The target is the nucleoid-associated protein NMS_2522 from Flavobacteriaceae, and the sequence used here may be one domain of it.

Target sequence: MLGDMMGMMGKLKETQQKVEDTKKRMSTVLIDEKSSDGLINITVTADRQIKTIEIADELLEDKEQLEDYLILNLNKALNRASEIYDKEVAAVASEGMPNIPGMDMFK

The binder is a 76-residue minibinder that meets the target with its first two helices.

Starting design: SPARRRRLRRFTRQAAAVVYQMLAEGPDEATLDKILEFIEFMLDIYGPEDAEVKQILQDAYRAAQRAKAEWRARNN

Predicted starting complex, target first:
Amino acid sequence: MLGDMMGMMGKLKETQQKVEDTKKRMSTVLIDEKSSDGLINITVTADRQIKTIEIADELLEDKEQLEDYLILNLNKALNRASEIYDKEVAAVASEGMPNIPGMDMFK
Amino acid sequence: SPARRRRLRRFTRQAAAVVYQMLAEGPDEATLDKILEFIEFMLDIYGPEDAEVKQILQDAYRAAQRAKAEWRARNN
Repeated sequence: MLGDMMGMMGKLKETQQKVEDTKKRMSTVLIDEKSSDGLINITVTADRQIKTIEIADELLEDKEQLEDYLILNLNKALNRASEIYDKEVAAVASEGMPNIPGMDMFK
Repeated sequence: SPARRRRLRRFTRQAAAVVYQMLAEGPDEATLDKILEFIEFMLDIYGPEDAEVKQILQDAYRAAQRAKAEWRARNN
């Protein structure tokens, strides 16, 4: 029983490391969010770092409109980043879930 | 997914059952420390994914902590 727990702890430690590695890798995953009219394009990483903001000249003519576009599209980009981050981490955690082979080891 | 959540919950219930069986056998402090470490790993990895999983593991953790405190009281 204790030896089986030790083996499962080894697997759990490997899984914990893979989760941390996945979190670090999220800094390299790029997400593009473009407004429907194409006037703004925002690129963020899955760990929610803003990389680029591309703004069409038309938006520079109306400061209030530019601010509205930024708020909307930045929030959309960061929400998508969070969804991707969470999905990738959950997938790795699920892969590391051991089957418990011997329920019969408790007899 | 719902299937993954069911598999995780089943795995967690099985792990908790092992813990409670080991606790019932009156383990020494070294074994209790390993039981606590095992539950800590499970909580860190799987606790954030599901509230039921987290609750099951927290209950088992508290039971192991109580067993360790009782062992120390008998052996000091």

The site is largely nonpolar and rich in methionine. One side comes from the target's N-terminal region, including M1 and the helical residues M5, M8, M9, L12 and Q16. The other comes from a later helical stretch bearing A90, A93 and S94, and the following loop with M97, P98 and I100.

All structures and binding outcomes here are computed predictions, with no measured affinities behind them. Each trial mutates the template, meaning the best design so far, and is compared with it.

## Trial 1: Q21R and E49L

What happens when the starting design takes Q21R in helix 1 and E49L in helix 2?

Result: The pair is predicted to be strongly beneficial and becomes the template. Binder E49 only grazes target A90 and A93, whereas L49 settles against A90. Binder R21 keeps the glutamine's contact with target M1 but loses F106. Replacing a carboxylate with leucine beside a nonpolar alanine is a plausible source of the gain, though neither mutation is tested alone.

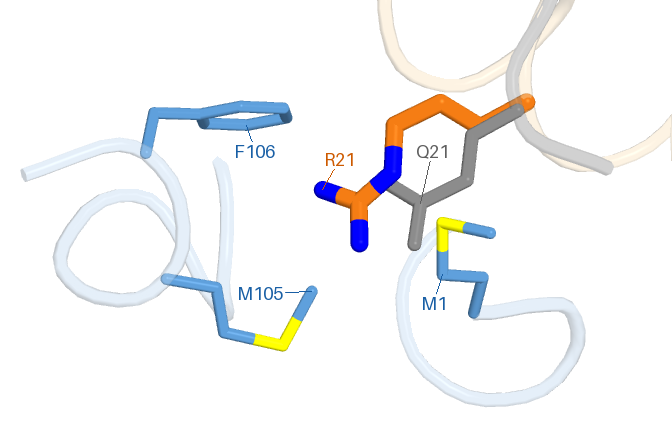
Q21R is shown near target M1, M105 and F106, with the old side chain gray, the new one orange and target residues blue. Dashes in these pictures mark polar contacts in a single prediction; only those that persist from model to model count as bonds in the text.

## Trial 2: L8K

How does a lysine fare in place of a helix 1 leucine, L8K?

Result: The mutation is predicted to be deleterious and is dropped. Binder L8 rests against target M97, while K8 only brushes M97 and S94. Binder R4 also loses its contact with S94. A charged side chain is probably a poorer partner for methionine than leucine is.

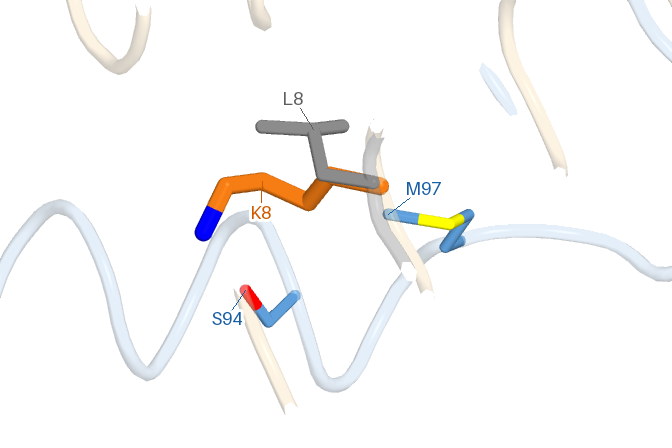
L8K is shown with target S94 and M97.

## Trial 3: F41H and I45W

What follows from putting F41H and I45W on neighboring turns of helix 2?

Result: The prediction is strongly deleterious, so the template stays. In it, binder F41 lies against target M9, L12, K13 and Q16, and binder I45 against L12, T15, Q16 and A93. The variant cannot be placed reliably on the target, leaving its contacts unknown. Histidine's polarity, tryptophan's bulk or both may disrupt this closely fitted patch.

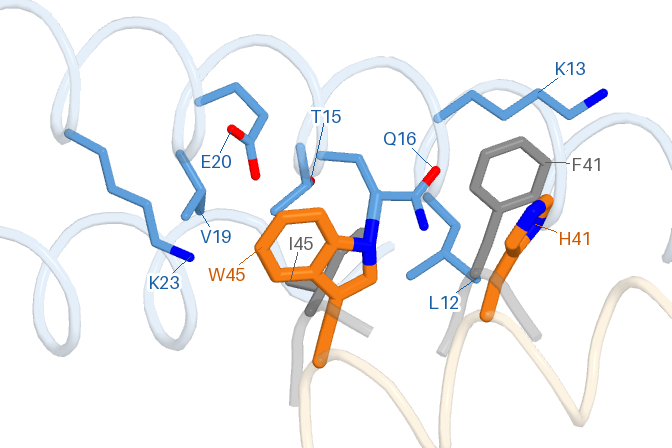
I45W and F41H appear with target residues including L12, K13, T15 and Q16.

## Trial 4: R4V and L8K

Does L8K behave differently alongside R4V, one turn earlier in helix 1?

Result: This pair is also predicted to be deleterious and is set aside. Binder V4 has no stable contact to replace the arginine's with target S94. Binder K8 does reach target M97 here, which suggests that contact alone is not enough and that the chemistry at position 8 matters, although R4V may share the cost.

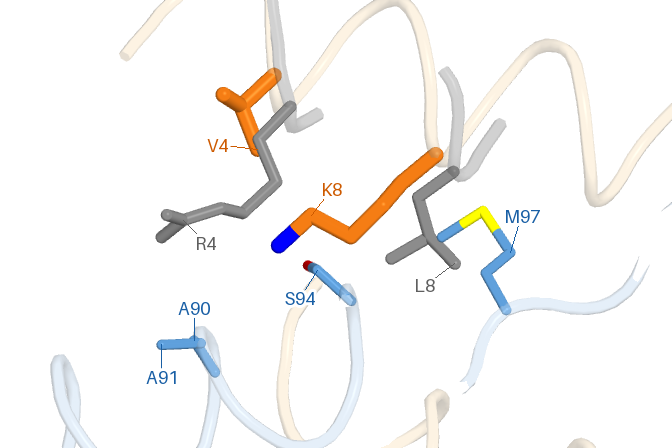
R4V and L8K are drawn with target A90, A91, S94 and M97.

## Trial 5: F11M and E37Y

What is the effect of F11M in helix 1 together with E37Y in helix 2?

Result: A deleterious effect is predicted, and neither is kept. Binder F11 touches target M97, P98 and I100, while M11 gives up I100. Binder E37 lies along target M9, but Y37 finds no lasting partner. Either loss could matter, and this trial cannot separate them.

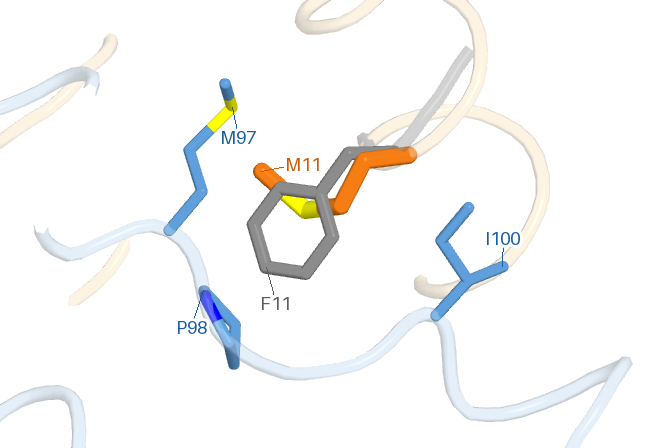
F11M is shown beside target M97, P98 and I100.

## Trial 6: I35T

How does the design respond to the smaller, more polar side chain of I35T in helix 2?

Result: The mutation is predicted to be neutral, and the template keeps I35. Both side chains contact target M5. Threonine is branched like isoleucine and retains a methyl group, which may be all this contact needs.

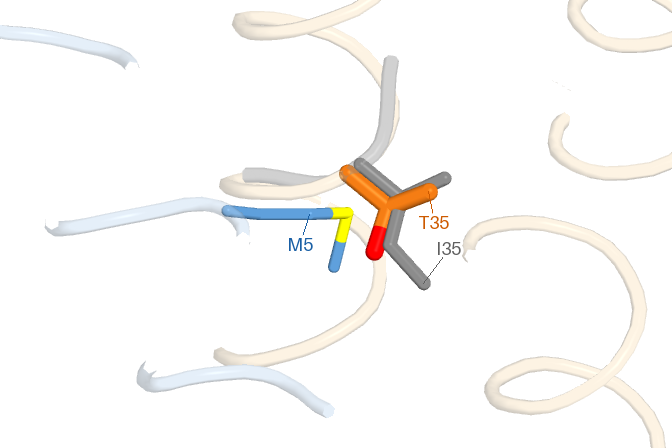
I35T is shown with target M5.

## Trial 7: E25L and Y46I

What do E25L in helix 1 and Y46I in helix 2 do together?

Result: They are predicted to be strongly deleterious and are discarded. Binder E25 only skims target M1, but binder Y46 sits against target L12, A93 and M97 and hydrogen-bonds to the backbone of A93 and M97. The variant yields no dependable bound model. Isoleucine's side chain cannot make those bonds, so Y46I is the likelier cause.

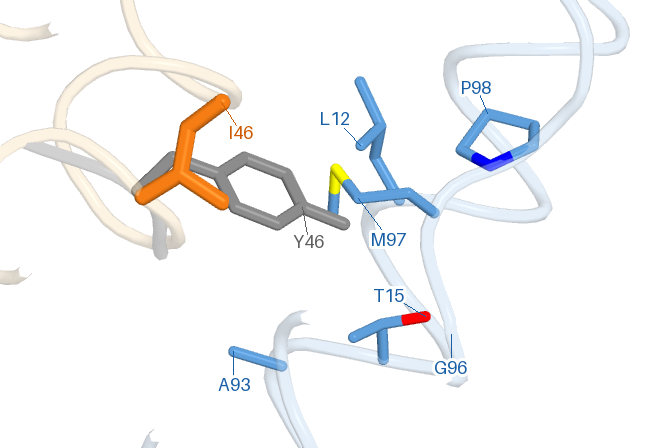
Y46I appears among target residues including L12, A93 and M97.

## Trial 8: E25K

Does reversing a charge in helix 1 with E25K matter?

Result: The reversal is predicted to be neutral and is not adopted. Lysine, like glutamate, makes only marginal contact with target M1. This tolerance supports the inference that Y46I drives the loss in trial 7.

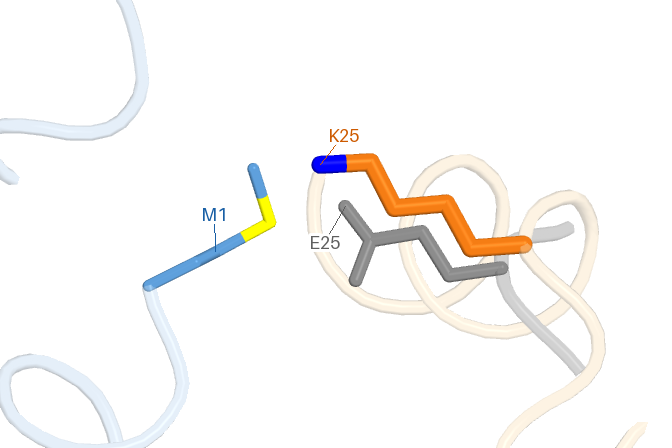
E25K is drawn with target M1.

## Trial 9: R4K and F41G

What happens when R4K in helix 1 accompanies F41G in helix 2?

Result: The combination is predicted to be deleterious, leaving the template unchanged. Binder K4 loses the contact with target S94. Binder G41 scarcely reaches target L12 and Q16 and no longer meets M9 or K13. A new salt bridge between binder E37 and target K13 does not make up the difference. Glycine removes a broad nonpolar surface and tends to weaken helices, making it the more probable cause.

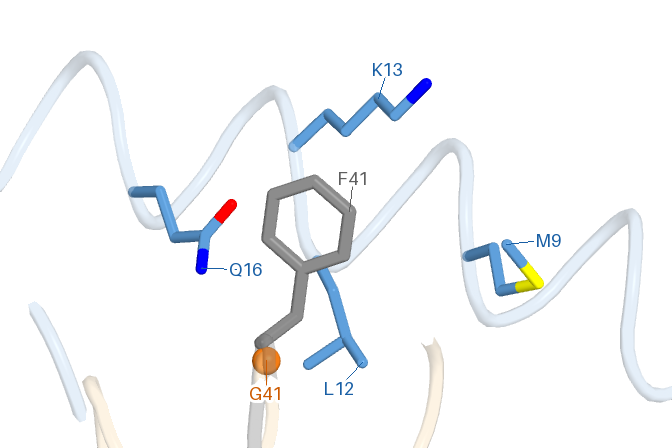
F41G is shown with target M9, L12, K13 and Q16.

## Trial 10: K34N

How does K34N, which puts a short amide in place of a helix 2 lysine, compare with the template?

Result: Its predicted effect is neutral, and K34 stays. Asparagine touches target L2 and M6 just as lysine does, so neither length nor positive charge seems essential here.

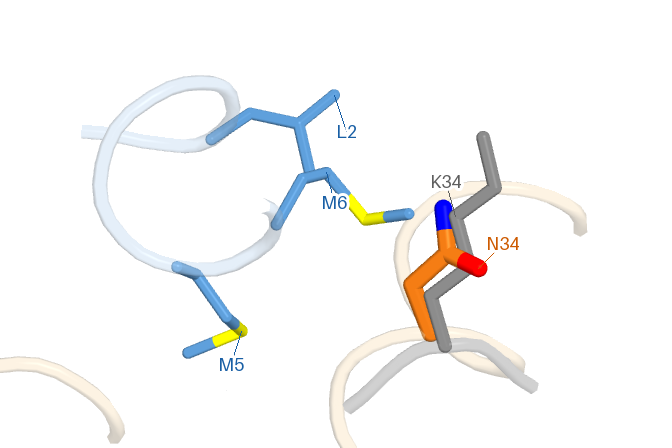
K34N appears with target L2, M5 and M6.

## Trial 11: F11M

What does F11M do on its own?

Result: Alone it is predicted to be neutral, and the template retains F11. Binder M11 contacts target M97 and I100 but not P98, and binder Q14 loses target M103. A flexible nonpolar chain apparently substitutes adequately for the ring. The loss in trial 5 therefore points to E37Y, by itself or in combination with F11M.

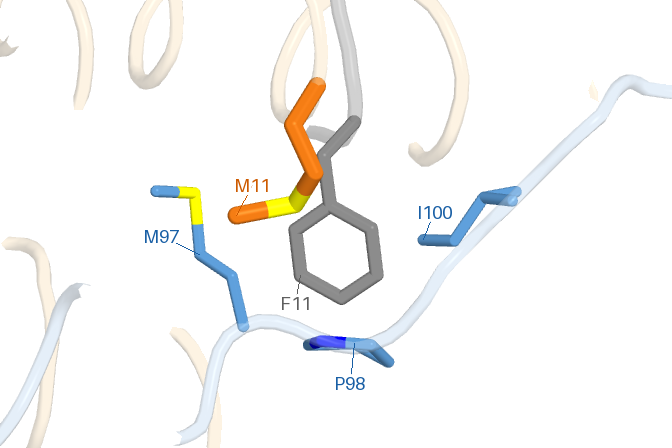
F11M is drawn with target M97, P98 and I100.

## Trial 12: R4M

What comes of removing a charge near the start of helix 1 with R4M?

Result: The prediction is neutral, so R4 remains. Binder M4 keeps the contact with target S94 and adds A90, without evident gain. A long side chain seems able to serve here whether charged or not.

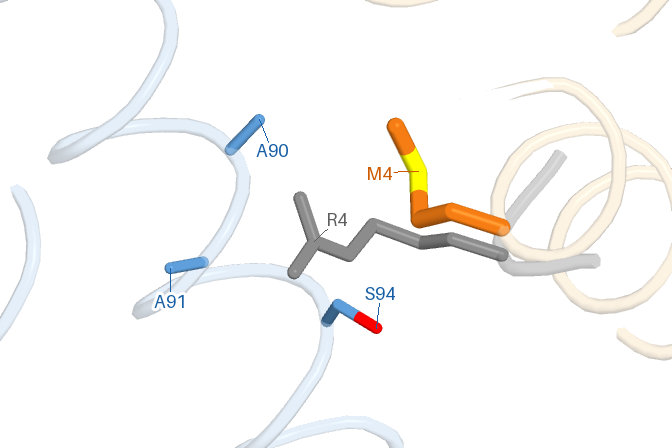
R4M is shown near target A90, A91 and S94.

## Trial 13: F11Y and D44E

How do two conservative mutations, F11Y in helix 1 and D44E in helix 2, fare together?

Result: They are predicted to be deleterious and are not kept. Binder Y11 still meets target M97, P98 and I100. Binder E44 preserves the hydrogen bond to target Q16, adds packing against it, and remains near the like-charged target E20. Elsewhere, binder L8 loses target M97. With so much preserved, the contacts do not clearly explain the decline.

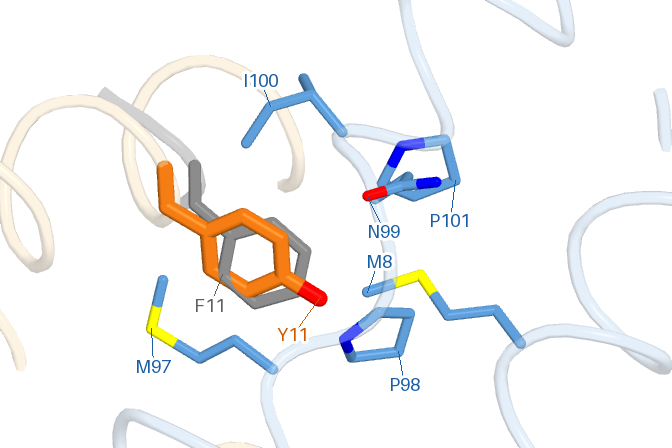
F11Y appears with target residues including M97, P98 and I100.

## Trial 14: R10M and E25I

What if two charged residues of helix 1 become nonpolar, through R10M and E25I?

Result: The pair is predicted to be neutral, and the template stands. Binder R10 has a glancing contact with target M103 that M10 does not sustain, and binder I25 stays at the fringe of target M1. Added hydrophobicity probably offers little where a side chain hardly reaches the target.

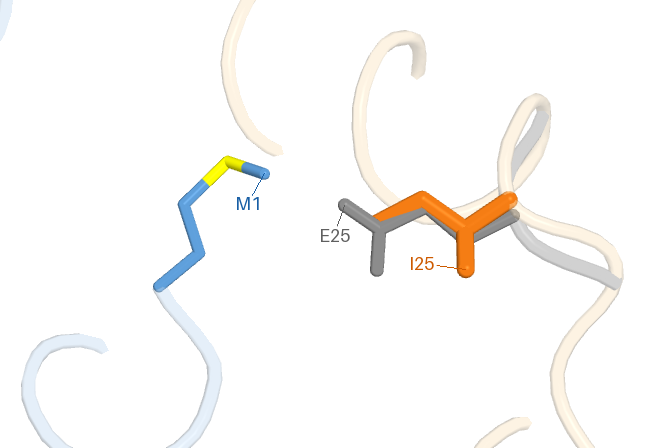
E25I is shown with target M1.

## Trial 15: F38I and M42L

What is the effect of reshaping the nonpolar face of helix 2 with F38I and M42L?

Result: The change is predicted to be beneficial, and both mutations enter the template. Binder I38 keeps target M5, M8 and M9 but gives up L12, which binder L42 contacts as M42 did. Binder V18 gains target I100, while binder L8 loses target M97, so that loss need not be costly in itself. The branched aliphatic side chains may let the helices fit more closely, but the credit belongs to the pair.

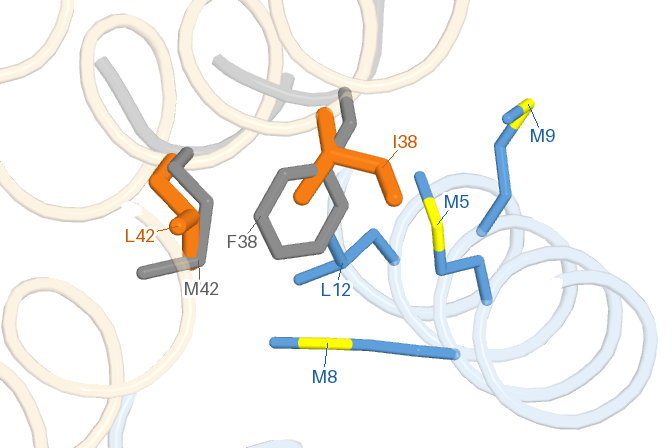
F38I and M42L are drawn with target M5, M8, M9 and L12.

## Trial 16: R4N and Y46M

How does this template respond to R4N in helix 1 with Y46M in helix 2?

Result: A strongly deleterious effect is predicted, and both are dropped. In the template, binder R4 touches target A90, A91 and S94, and binder Y46 hydrogen-bonds to the backbone of target A93 and M97. The variant's placement is too uncertain to read contacts from. As in trial 7, losing the tyrosine's ring and hydroxyl is the likely cause, though again a second mutation is present.

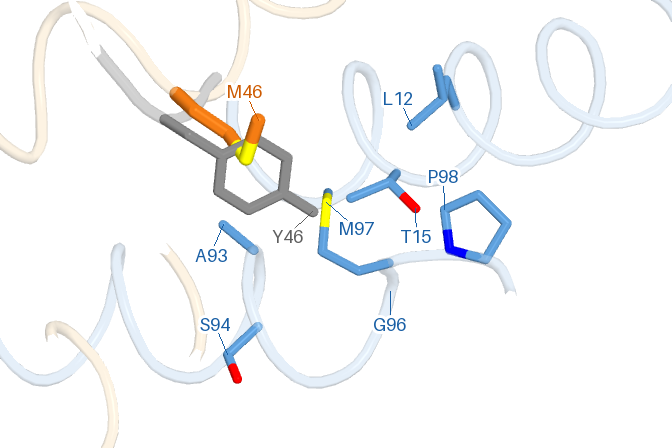
Y46M is shown among target residues including A93, S94 and M97.

## Trial 17: L49Y

What does an aromatic side chain do in helix 2 when introduced by L49Y?

Result: It is predicted to be deleterious, so L49 stays. Binder Y49 still contacts target A90, but binder R4 loses target A91. The larger, more polar tyrosine may fit this alanine surface less well than leucine, consistent with the possible benefit of replacing glutamate in trial 1.

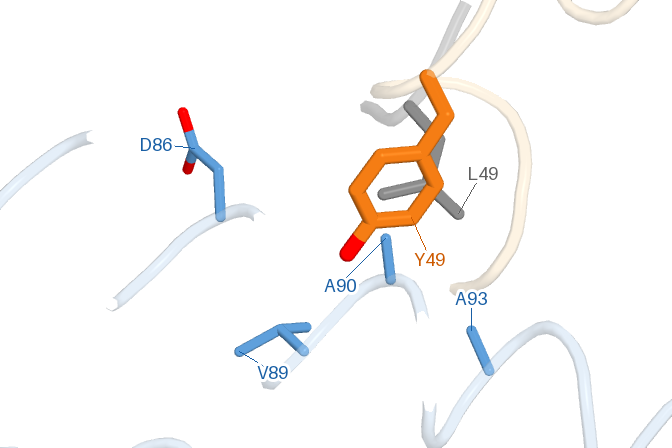
L49Y appears with target D86, V89, A90 and A93.

## Trial 18: E37F and D44H

What happens when E37F and D44H replace two acidic residues of helix 2?

Result: The pair is predicted to be strongly deleterious and is set aside. Binder F37 keeps the contact with target M9. Binder H44 hydrogen-bonds to target Q16 and rests against it, and the like-charge pairing with target E20 is gone. Binder I45 loses target A93, but that hardly explains so large a decline. An aromatic residue at position 37 also features in trial 5, making it a suspect without clearing D44H.

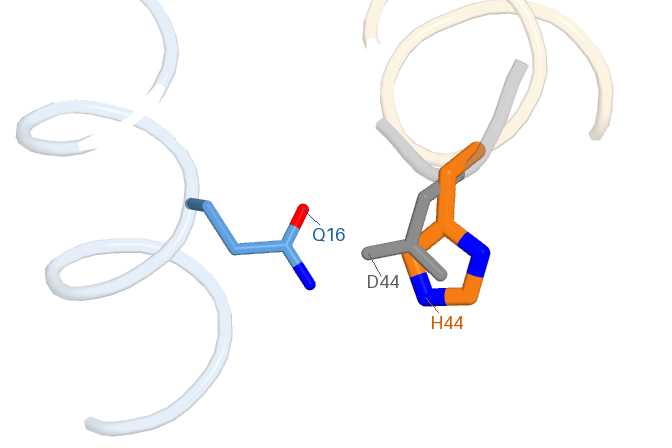
D44H is drawn with target Q16.

## Trial 19: V18F

What follows from enlarging a nonpolar side chain in helix 1 with V18F?

Result: The mutation is predicted to be beneficial and joins the template. Binder V18 touches only target I100, whereas F18 reaches M5, M8, I100 and P101. Binder L8 regains target M97, and binder K34 picks up target M5 and M9. The ring probably fills space between the target's N-terminal helix and its distant loop, bridging the two sides of the site.

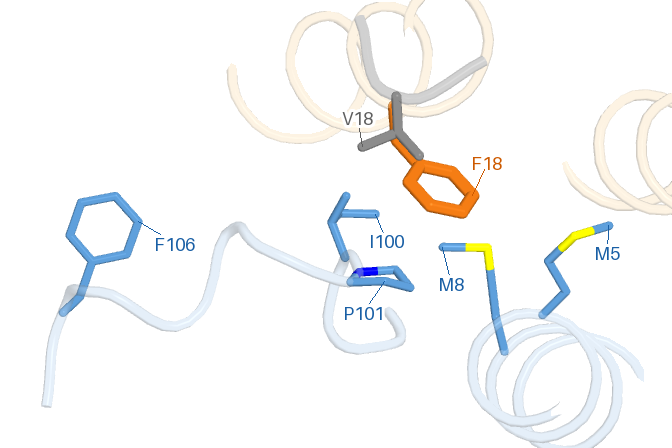
V18F is shown with target M5, M8, I100, P101 and F106.

## The overall best design

The highest-ranked variant carries V18F, Q21R, F38I, M42L and E49L. It is predicted to bind far better than the starting design, and its interface is modelled with confidence.

Final design: SPARRRRLRRFTRQAAAFVYRMLAEGPDEATLDKILEIIEFLLDIYGPLDAEVKQILQDAYRAAQRAKAEWRARNN

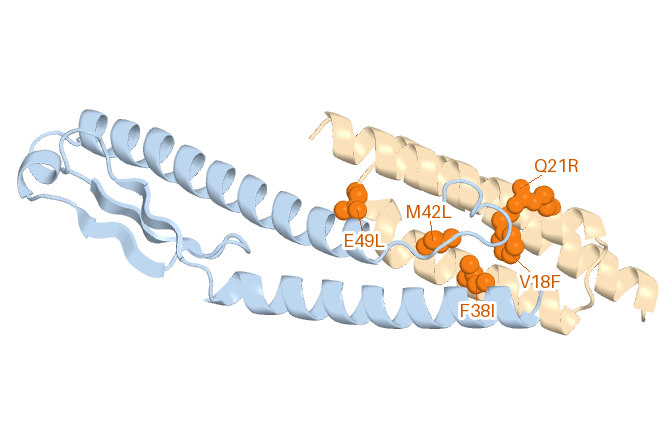
The whole final complex is shown with the target pale blue, the binder pale orange and the side chains that differ from the start as orange spheres.

## What this target wants from a binder

The predictions favor a continuous nonpolar face spanning both sides of the site. On binder helix 2, I38, F41, L42 and I45 cover the target's N-terminal helix from M5 to Q16, and L49 meets target A90. Tyrosine is favored at binder position 46, where it combines packing with hydrogen bonds to the target backbone. Binder D44 adds a hydrogen bond to target Q16, and both variants that replace it fare worse, each alongside another mutation.

On binder helix 1, the predictions favor phenylalanine at 18 to bridge the site, leucine at 8 beside target M97, and phenylalanine or methionine at 11 against the target loop. Binder positions 10, 25, 34 and 35 tolerate some variation, and position 4 accepts methionine.

The predictions argue against lysine at binder position 8 and tyrosine at 49. With less certainty, because the evidence comes from paired mutations, they also argue against replacing Y46, putting a small or polar residue at 41, enlarging 45 to tryptophan, or placing an aromatic ring at 37.